The target is Chro_0336, a cyanobacterial protein of the UPF0235 family. Its sequence is: MHKKVKVTPNSKHPAIKEEPDGSLTVHLKSPPINGKANQELIQLLAKKFEIPKTRIKIKSGLVSRQKLIEIDLN

The site combines hydrophobic residues (M1, L24, F49, I71 and L73) with charged ones, including E18 on a strand, E50 in a loop, and K48 and R55 in helices.

The binder is a nanobody, numbered sequentially along its chain, and it starts as: EVQLVESGGGLVQPGGSLTLSCAASGSLGPYTLFAWYRQAPGKKRELVAGIFRSGVTFYADSVKGRFTISRDNAKNSVYLQMNSLRAEDTAVYYCAVRGGSKDSPSHWGQGTLVTVSS

Co-folded model of the target and the binder:
């Protein structure tokens, strides 16, 4: 299952907002370096959905603000 | 123990609409996800749509823009509104609930048949 996510790094307060089109806007504290933003993104999504981090993968956009997230619900 | 009962299946013409319902009884506290799956004859079961406890929804690409999942917490029920139905949507539709573990969905309904045919 896939979800489109827009990431805003370097935010003072981490947050997740669901947009009207069903995509997510995620504000991260981490800078977009050395995979830290991607690690925080997965952690916030896992907490929000109450699932293990291992069910969440970044399918595309590893170095982009626009990411496609795969959530394993099988 | 939780029990799931699907209803609303039937025969509908292409382009038509149908609403599936899934009523849950018992405690839902351990479950973080309601989902609809479907299985067409001779095919593997596939995920169609789901709604997390948080209210976030998701859809398979094949149904996005045509199907809408919603939840009524007061009735412990989840609904699948299916619009613009196609012959390819013909399947047995199953409701399922899942906890936060890595395991498969914890409980399944019996299924409700949807047939899209002219």
């Amino acid at each position: 299952m896939h979800k489109k996510v827009k990431v805003t790094p370097n935010s003072k307060h981490p947050a997740i907002k669901e947009e009207p089109d069903g995509s997510l806007t995620v504000h991260l504290k981490s800078p977009p370096i050395n995979g830290k933003a991607n690690q925080e993104l997965i952690q916030l999504l896992a907490k929000k959905f109450e699932i293990p981090k291992t069910r969440i993968k970044i399918k595309s956009g590893l170095v982009s603000r626009q990411k496609l997230i795969e959530i394993d619900l099988n | 123990e939780v029990q799931l009962v699907e209803s609303g299946g039937g025969l509908v013409q292409p382009g038509g609409s149908l609403t599936l319902s899934c009523a849950a009884s018992g405690s839902l506290g351990p479950y973080t996800l309601f989902a609809w799956y479907r299985q067409a004859p001779g095919k593997k079961r596939e995920l169609v749509a789901g709604i997390f406890r948080s209210g976030v929804t998701f859809y398979a690409d094949s149904v996005k823009g045509r199907f809408t999942i919603s939840r009524d917490n007061a009735k412990n029920s989840v609904y699948l509104q299916m619009n613009s139905l196609r012959a390819e949507d013909t399947a047995v539709y199953y409701c399922a609930v899942r906890g936060g573990s890595k395991d498969s969905p914890s409980h399944w309904g019996q299924g409700t048949l949807v047939t899209v045919s002219s």

In this design the binder's CDR2 lays F52, V56 and F58 against the hydrophobic surface and pairs R53 with target E50, while CDR3 reaches toward target R55 and L73. All structures and outcomes here are computed predictions, and none comes from an experiment.

The first candidate, T32→S with V56→I, is expected to be a stronger binder than the start. Serine rests against target E50 as threonine does. Isoleucine keeps valine's contacts with target E18 and F49, and with its extra carbon also reaches L24 and K48. This fuller packing is the likelier cause, though the two mutations are not tested apart. Both enter the running best.

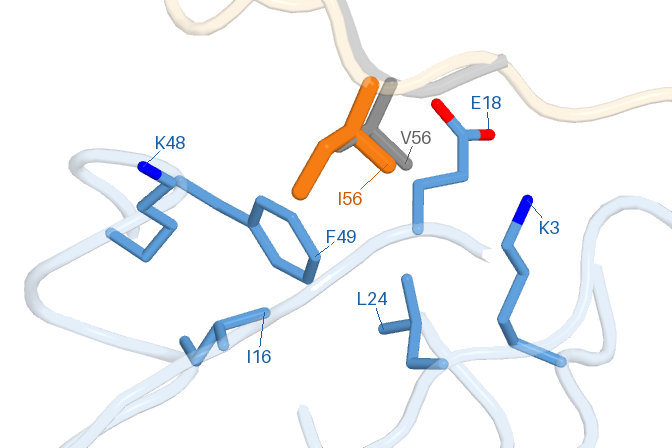
V56→I, with the old side chain in gray, the new one in orange, and target residues including E18, L24, K48 and F49 in blue. Here and below, any dashes link polar atoms that lie close in one sampled model; the description keeps to bonds found in a majority of the models.

R98→T and K102→T together give a weaker predicted binder. Arginine lies against target L73 and hydrogen-bonds to its backbone, whereas the short threonine finds no lasting partner. Binder position 102 also loses its backbone hydrogen bond to target R55. Either loss could loosen CDR3, and neither mutation is kept.

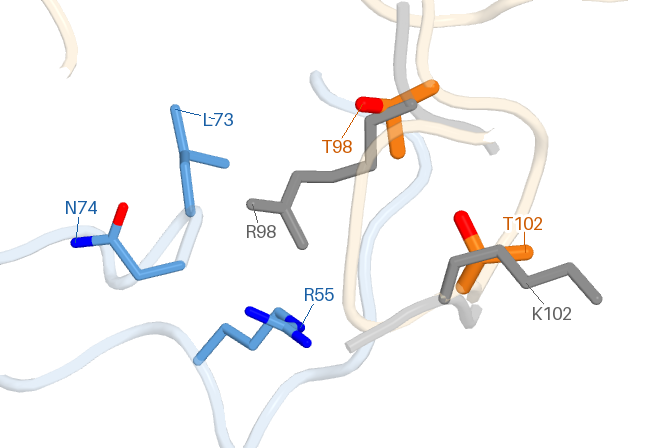
R98→T and K102→T near target R55, L73 and N74.

With F58→L and G100→K, the expectation is a stronger binder. Leucine gives up the ring's contact with target F49 but still packs against M1, K3 and I71. Lysine settles against target E50, which glycine only grazes, and the binder's S101 gains a backbone-to-backbone hydrogen bond with that glutamate. The benefit could come from either loop, and the running best takes both mutations.

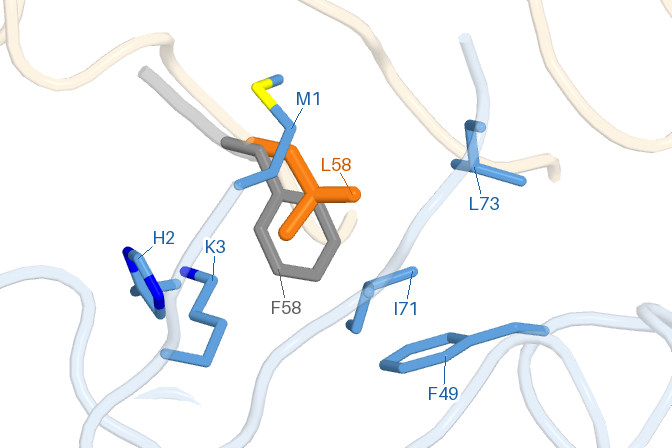
F58→L among target M1, K3, F49, I71 and L73.

S104→R leaves predicted binding about the same. Neither side chain holds a contact with the target, so the added charge has no evident partner there. Serine stays.

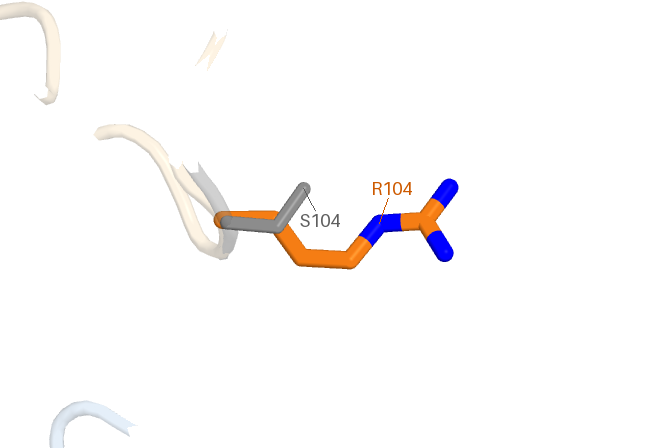
S104→R, with no target residue close enough to be drawn.

The candidate carrying I56→V and R98→N is expected to be a much weaker binder. Valine no longer reaches target K48, and asparagine loses both the packing and the hydrogen bond at target L73. A new contact between binder D103 and target R55 apparently cannot offset shortened side chains in two loops, and the running best stands.

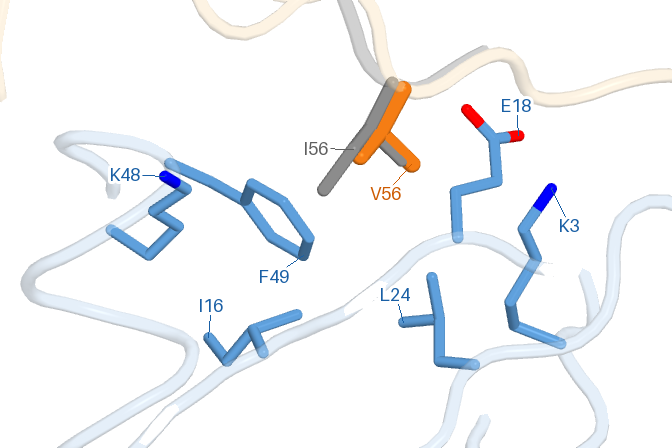
I56→V beside target E18, L24, K48 and F49.

After S101→R, the design is expected to bind about as well as the running best. The backbone hydrogen bond to target E50 survives, as suits an interaction that uses no side chain. Arginine adds packing and a hydrogen bond at target I51, while binder T57 bonds to target E18 and binder K100 forms a salt bridge with target E50. The contacts do not explain why these additions bring no gain, and serine is retained.

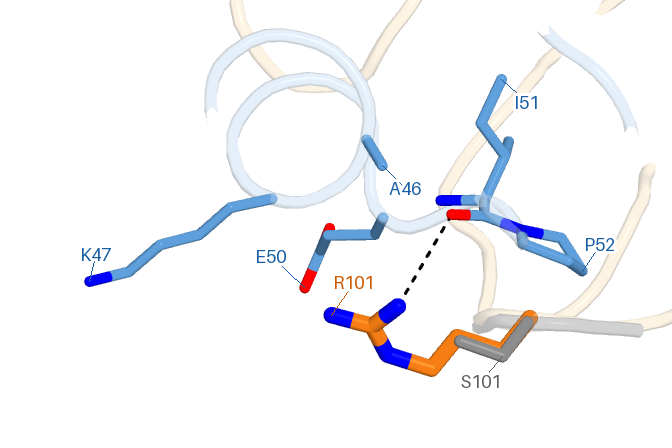
S101→R near target E50, I51 and P52.

L58→Y yields a far weaker predicted binder. Leucine fits against target M1, K3 and I71, but with tyrosine the nanobody cannot be placed reliably on the target. Since the starting phenylalanine is accommodated here, a ring alone is an unlikely explanation. The added hydroxyl may be too long or too polar for this spot, and leucine remains.

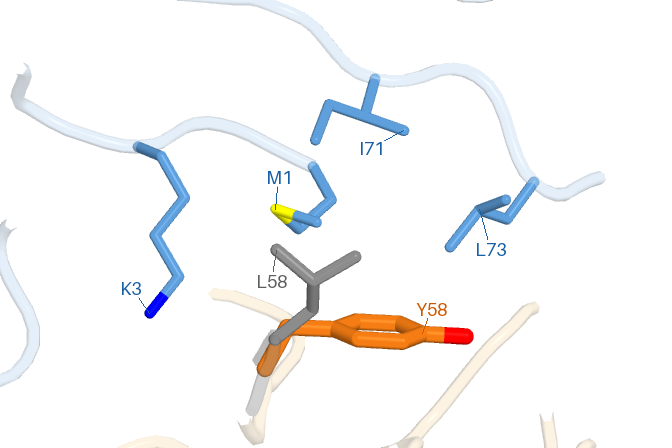
L58→Y with target M1, K3, I71 and L73.

Combining R53→N with L58→H is expected to weaken binding greatly. Asparagine reduces the salt bridge with target E50 to a hydrogen bond, and the more polar histidine retains target M1 but loses K3 and I71. Binder K100 takes up a salt bridge with target E50 without rescuing the candidate. Either mutation may be responsible, and both are dropped.

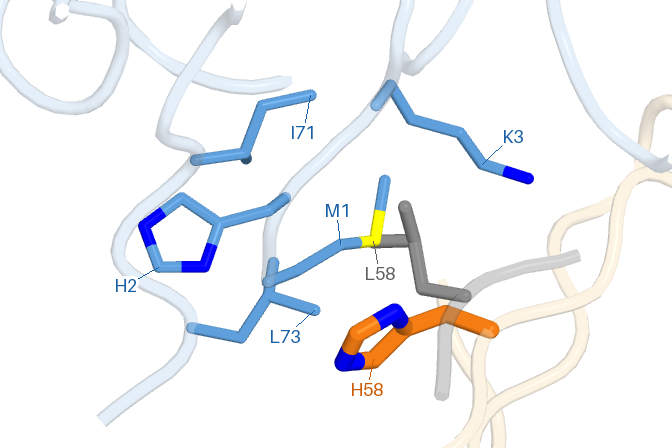
L58→H beside target M1, H2, K3, I71 and L73.

For K100→H, the prediction is a binder of similar strength. Histidine leans on target E50 as lysine does and adds a hydrogen bond to it. Because histidine is mostly neutral, a full positive charge seems unnecessary here. The running best keeps lysine.

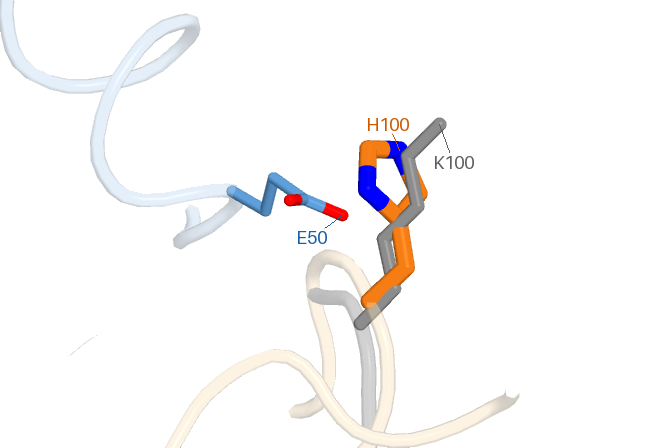
K100→H next to target E50.

F52→M with L58→D is expected to be a much weaker binder. In the running best, F52 covers target F49 and L73, and L58 meets target M1, K3 and I71. The candidate has no dependable bound arrangement to compare. Burying aspartate's charge against mostly nonpolar groups is plausibly costly, as is losing the aromatic ring, but the effects cannot be separated. Neither mutation goes forward.

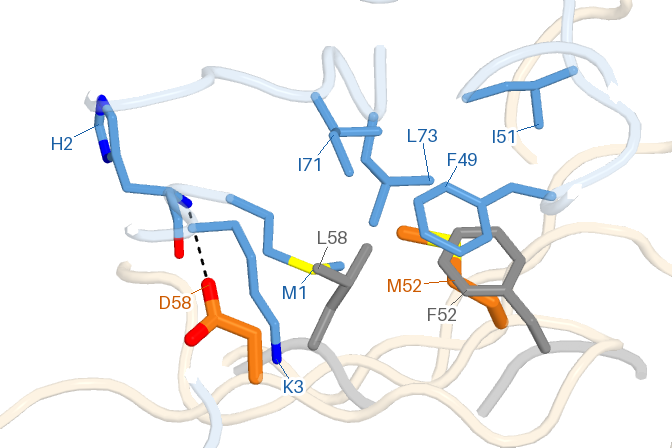
F52→M and L58→D among target M1, K3, F49, I71 and L73.

The pair F52→L and G55→A makes a weaker binder in the prediction. Leucine still touches target F49 but falls short of L73, and binder L58 loses its contact with target I71. Alanine, like glycine, merely brushes target E18. Reduced hydrophobic coverage is the visible difference, although replacing glycine could also strain the loop. The pair is set aside.

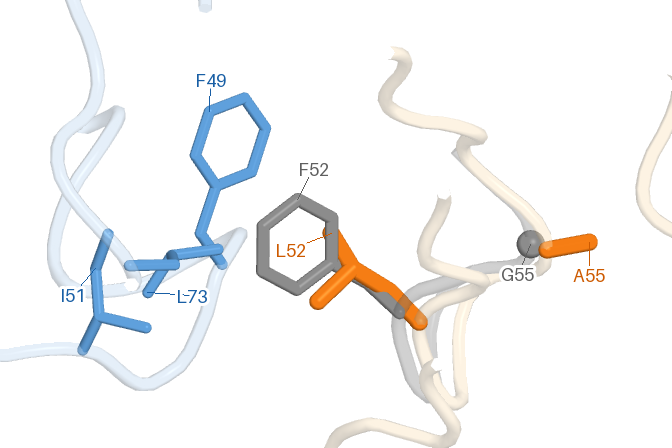
F52→L and G55→A with target F49, I51 and L73.

K100→N and K102→Q make little difference to expected binding. Asparagine lies against target E50 and hydrogen-bonds to it, while glutamine only skims target P52, as lysine does. The two positive charges appear dispensable, and the running best is unchanged.

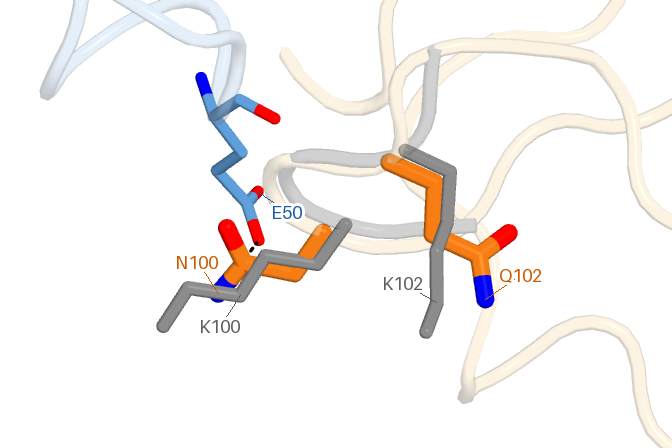
K100→N and K102→Q with target E50.

When F52→W accompanies L58→V, a weaker binder is expected. Tryptophan keeps target F49 and L73 and adds a hydrogen bond to the F49 backbone, but the shorter valine misses target I71. Binder R53 also loses its salt bridge with target E50, and binder I56 parts from target L24. The altered sizes may shift how the whole of CDR2 sits, and the candidate is not adopted.

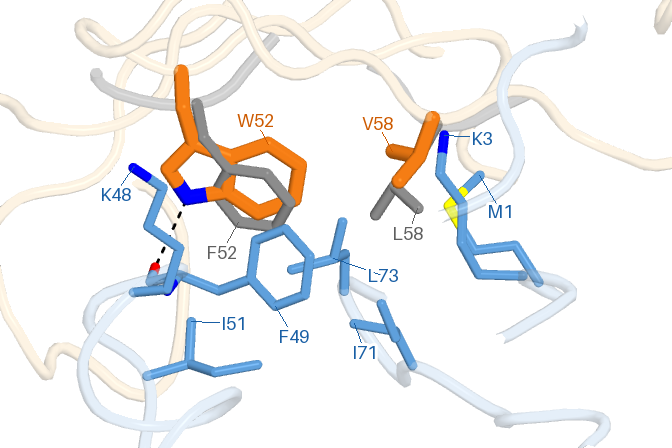
F52→W and L58→V among target M1, K3, F49, I71 and L73.

I56→L together with R98→A sharply weakens predicted binding. Isoleucine spans target E18, L24, K48 and F49, and arginine holds target L73, but the candidate finds no trustworthy placement. Alanine cannot match arginine's reach, and leucine's different branching may fit less well, so both remain suspects. The running best stays.

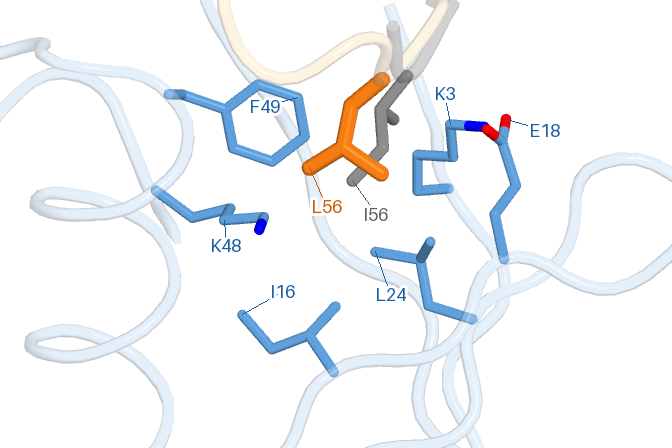
I56→L near target E18, L24, K48 and F49.

F34→T is expected to give a stronger binder, and it joins the running best. Neither residue at this CDR1 position makes a sustained contact with the target, so the contacts do not explain the gain. A smaller side chain might let neighbouring loops settle differently, but that is conjecture.

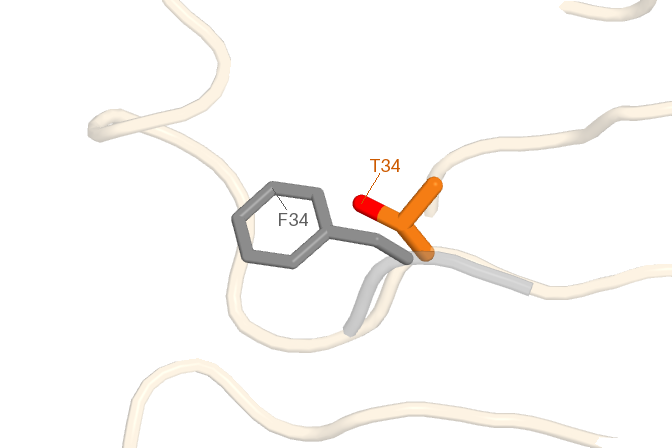
F34→T, with no target residue within drawing distance.

With K102→T and D103→G, the candidate is predicted to be a weaker binder. Binder position 102 only grazes target P52 either way. D103, however, now holds target R55 by a salt bridge and a backbone hydrogen bond, and glycine loses both, which is the likeliest cause. Elsewhere, binder S54 gains contact with target K48 while binder Y37 loses target N74. Both mutations are discarded.

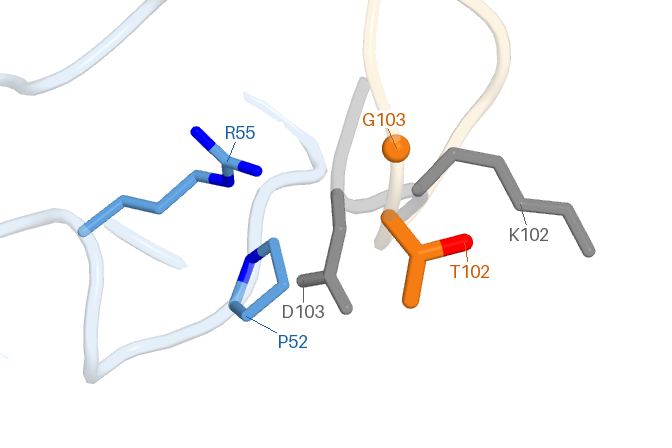
K102→T and D103→G beside target P52 and R55.

S104→R, now made on the design carrying T34, is expected to be neither a stronger nor a weaker binder. Once again neither serine nor arginine engages the target in a lasting way, and serine stays.

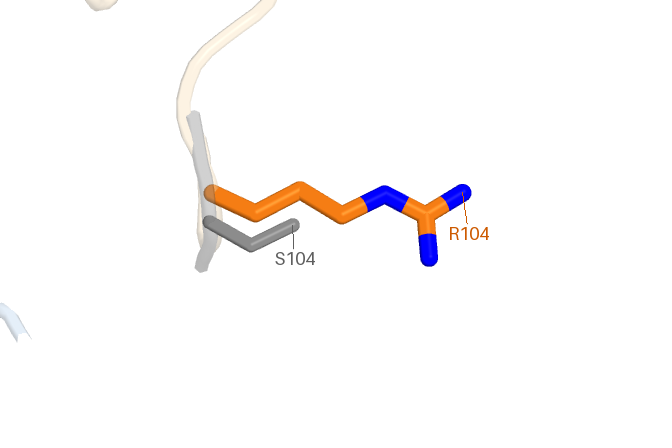
S104→R, with no target residue near enough to appear.

The best design overall carries T32→S, F34→T, V56→I, F58→L and G100→K. It is expected to be a much stronger binder than the start, although its interface is predicted with only moderate confidence. Its sequence is: EVQLVESGGGLVQPGGSLTLSCAASGSLGPYSLTAWYRQAPGKKRELVAGIFRSGITLYADSVKGRFTISRDNAKNSVYLQMNSLRAEDTAVYYCAVRGKSKDSPSHWGQGTLVTVSS

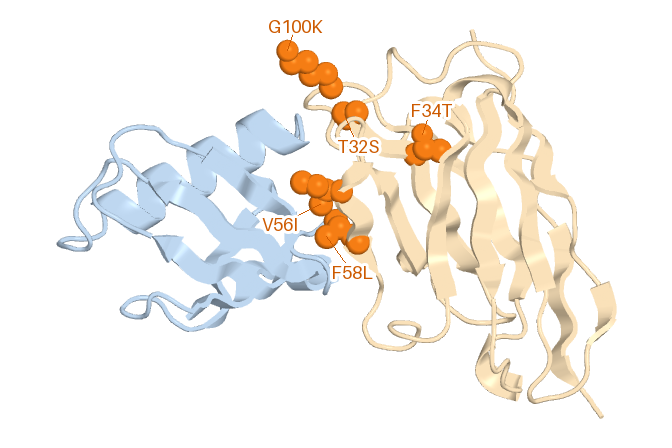
The whole final complex, with the target in pale blue, the binder in pale orange, and side chains that differ from the start as orange spheres.

Against this target, the predictions favor a CDR2 with closely fitted hydrophobic side chains: phenylalanine at 52 over target F49 and L73, isoleucine at 56 reaching target L24 and K48, and leucine at 58 against target M1, K3 and I71. Around them they favor polar anchors, with binder R53 paired to target E50, binder D103 paired to target R55, and the long R98 joining framework Y37 in bonding to the backbone of target L73. They also prefer threonine to phenylalanine at binder position 34. There is more latitude at binder position 100, where lysine, histidine and asparagine all meet target E50, and at 101 and 104, where arginine makes no appreciable difference.

The clearest thing to avoid is tyrosine at binder position 58. On the less direct evidence of paired mutations, the predictions also disfavor polar, charged or shorter residues there, replacing the binder's F52 or I56, shortening R98, and giving up the salt bridges of R53 and D103. Extra hydrogen bonds alone bring no predicted gain in these candidates, so the favored course is to preserve the hydrophobic fit and its existing anchors.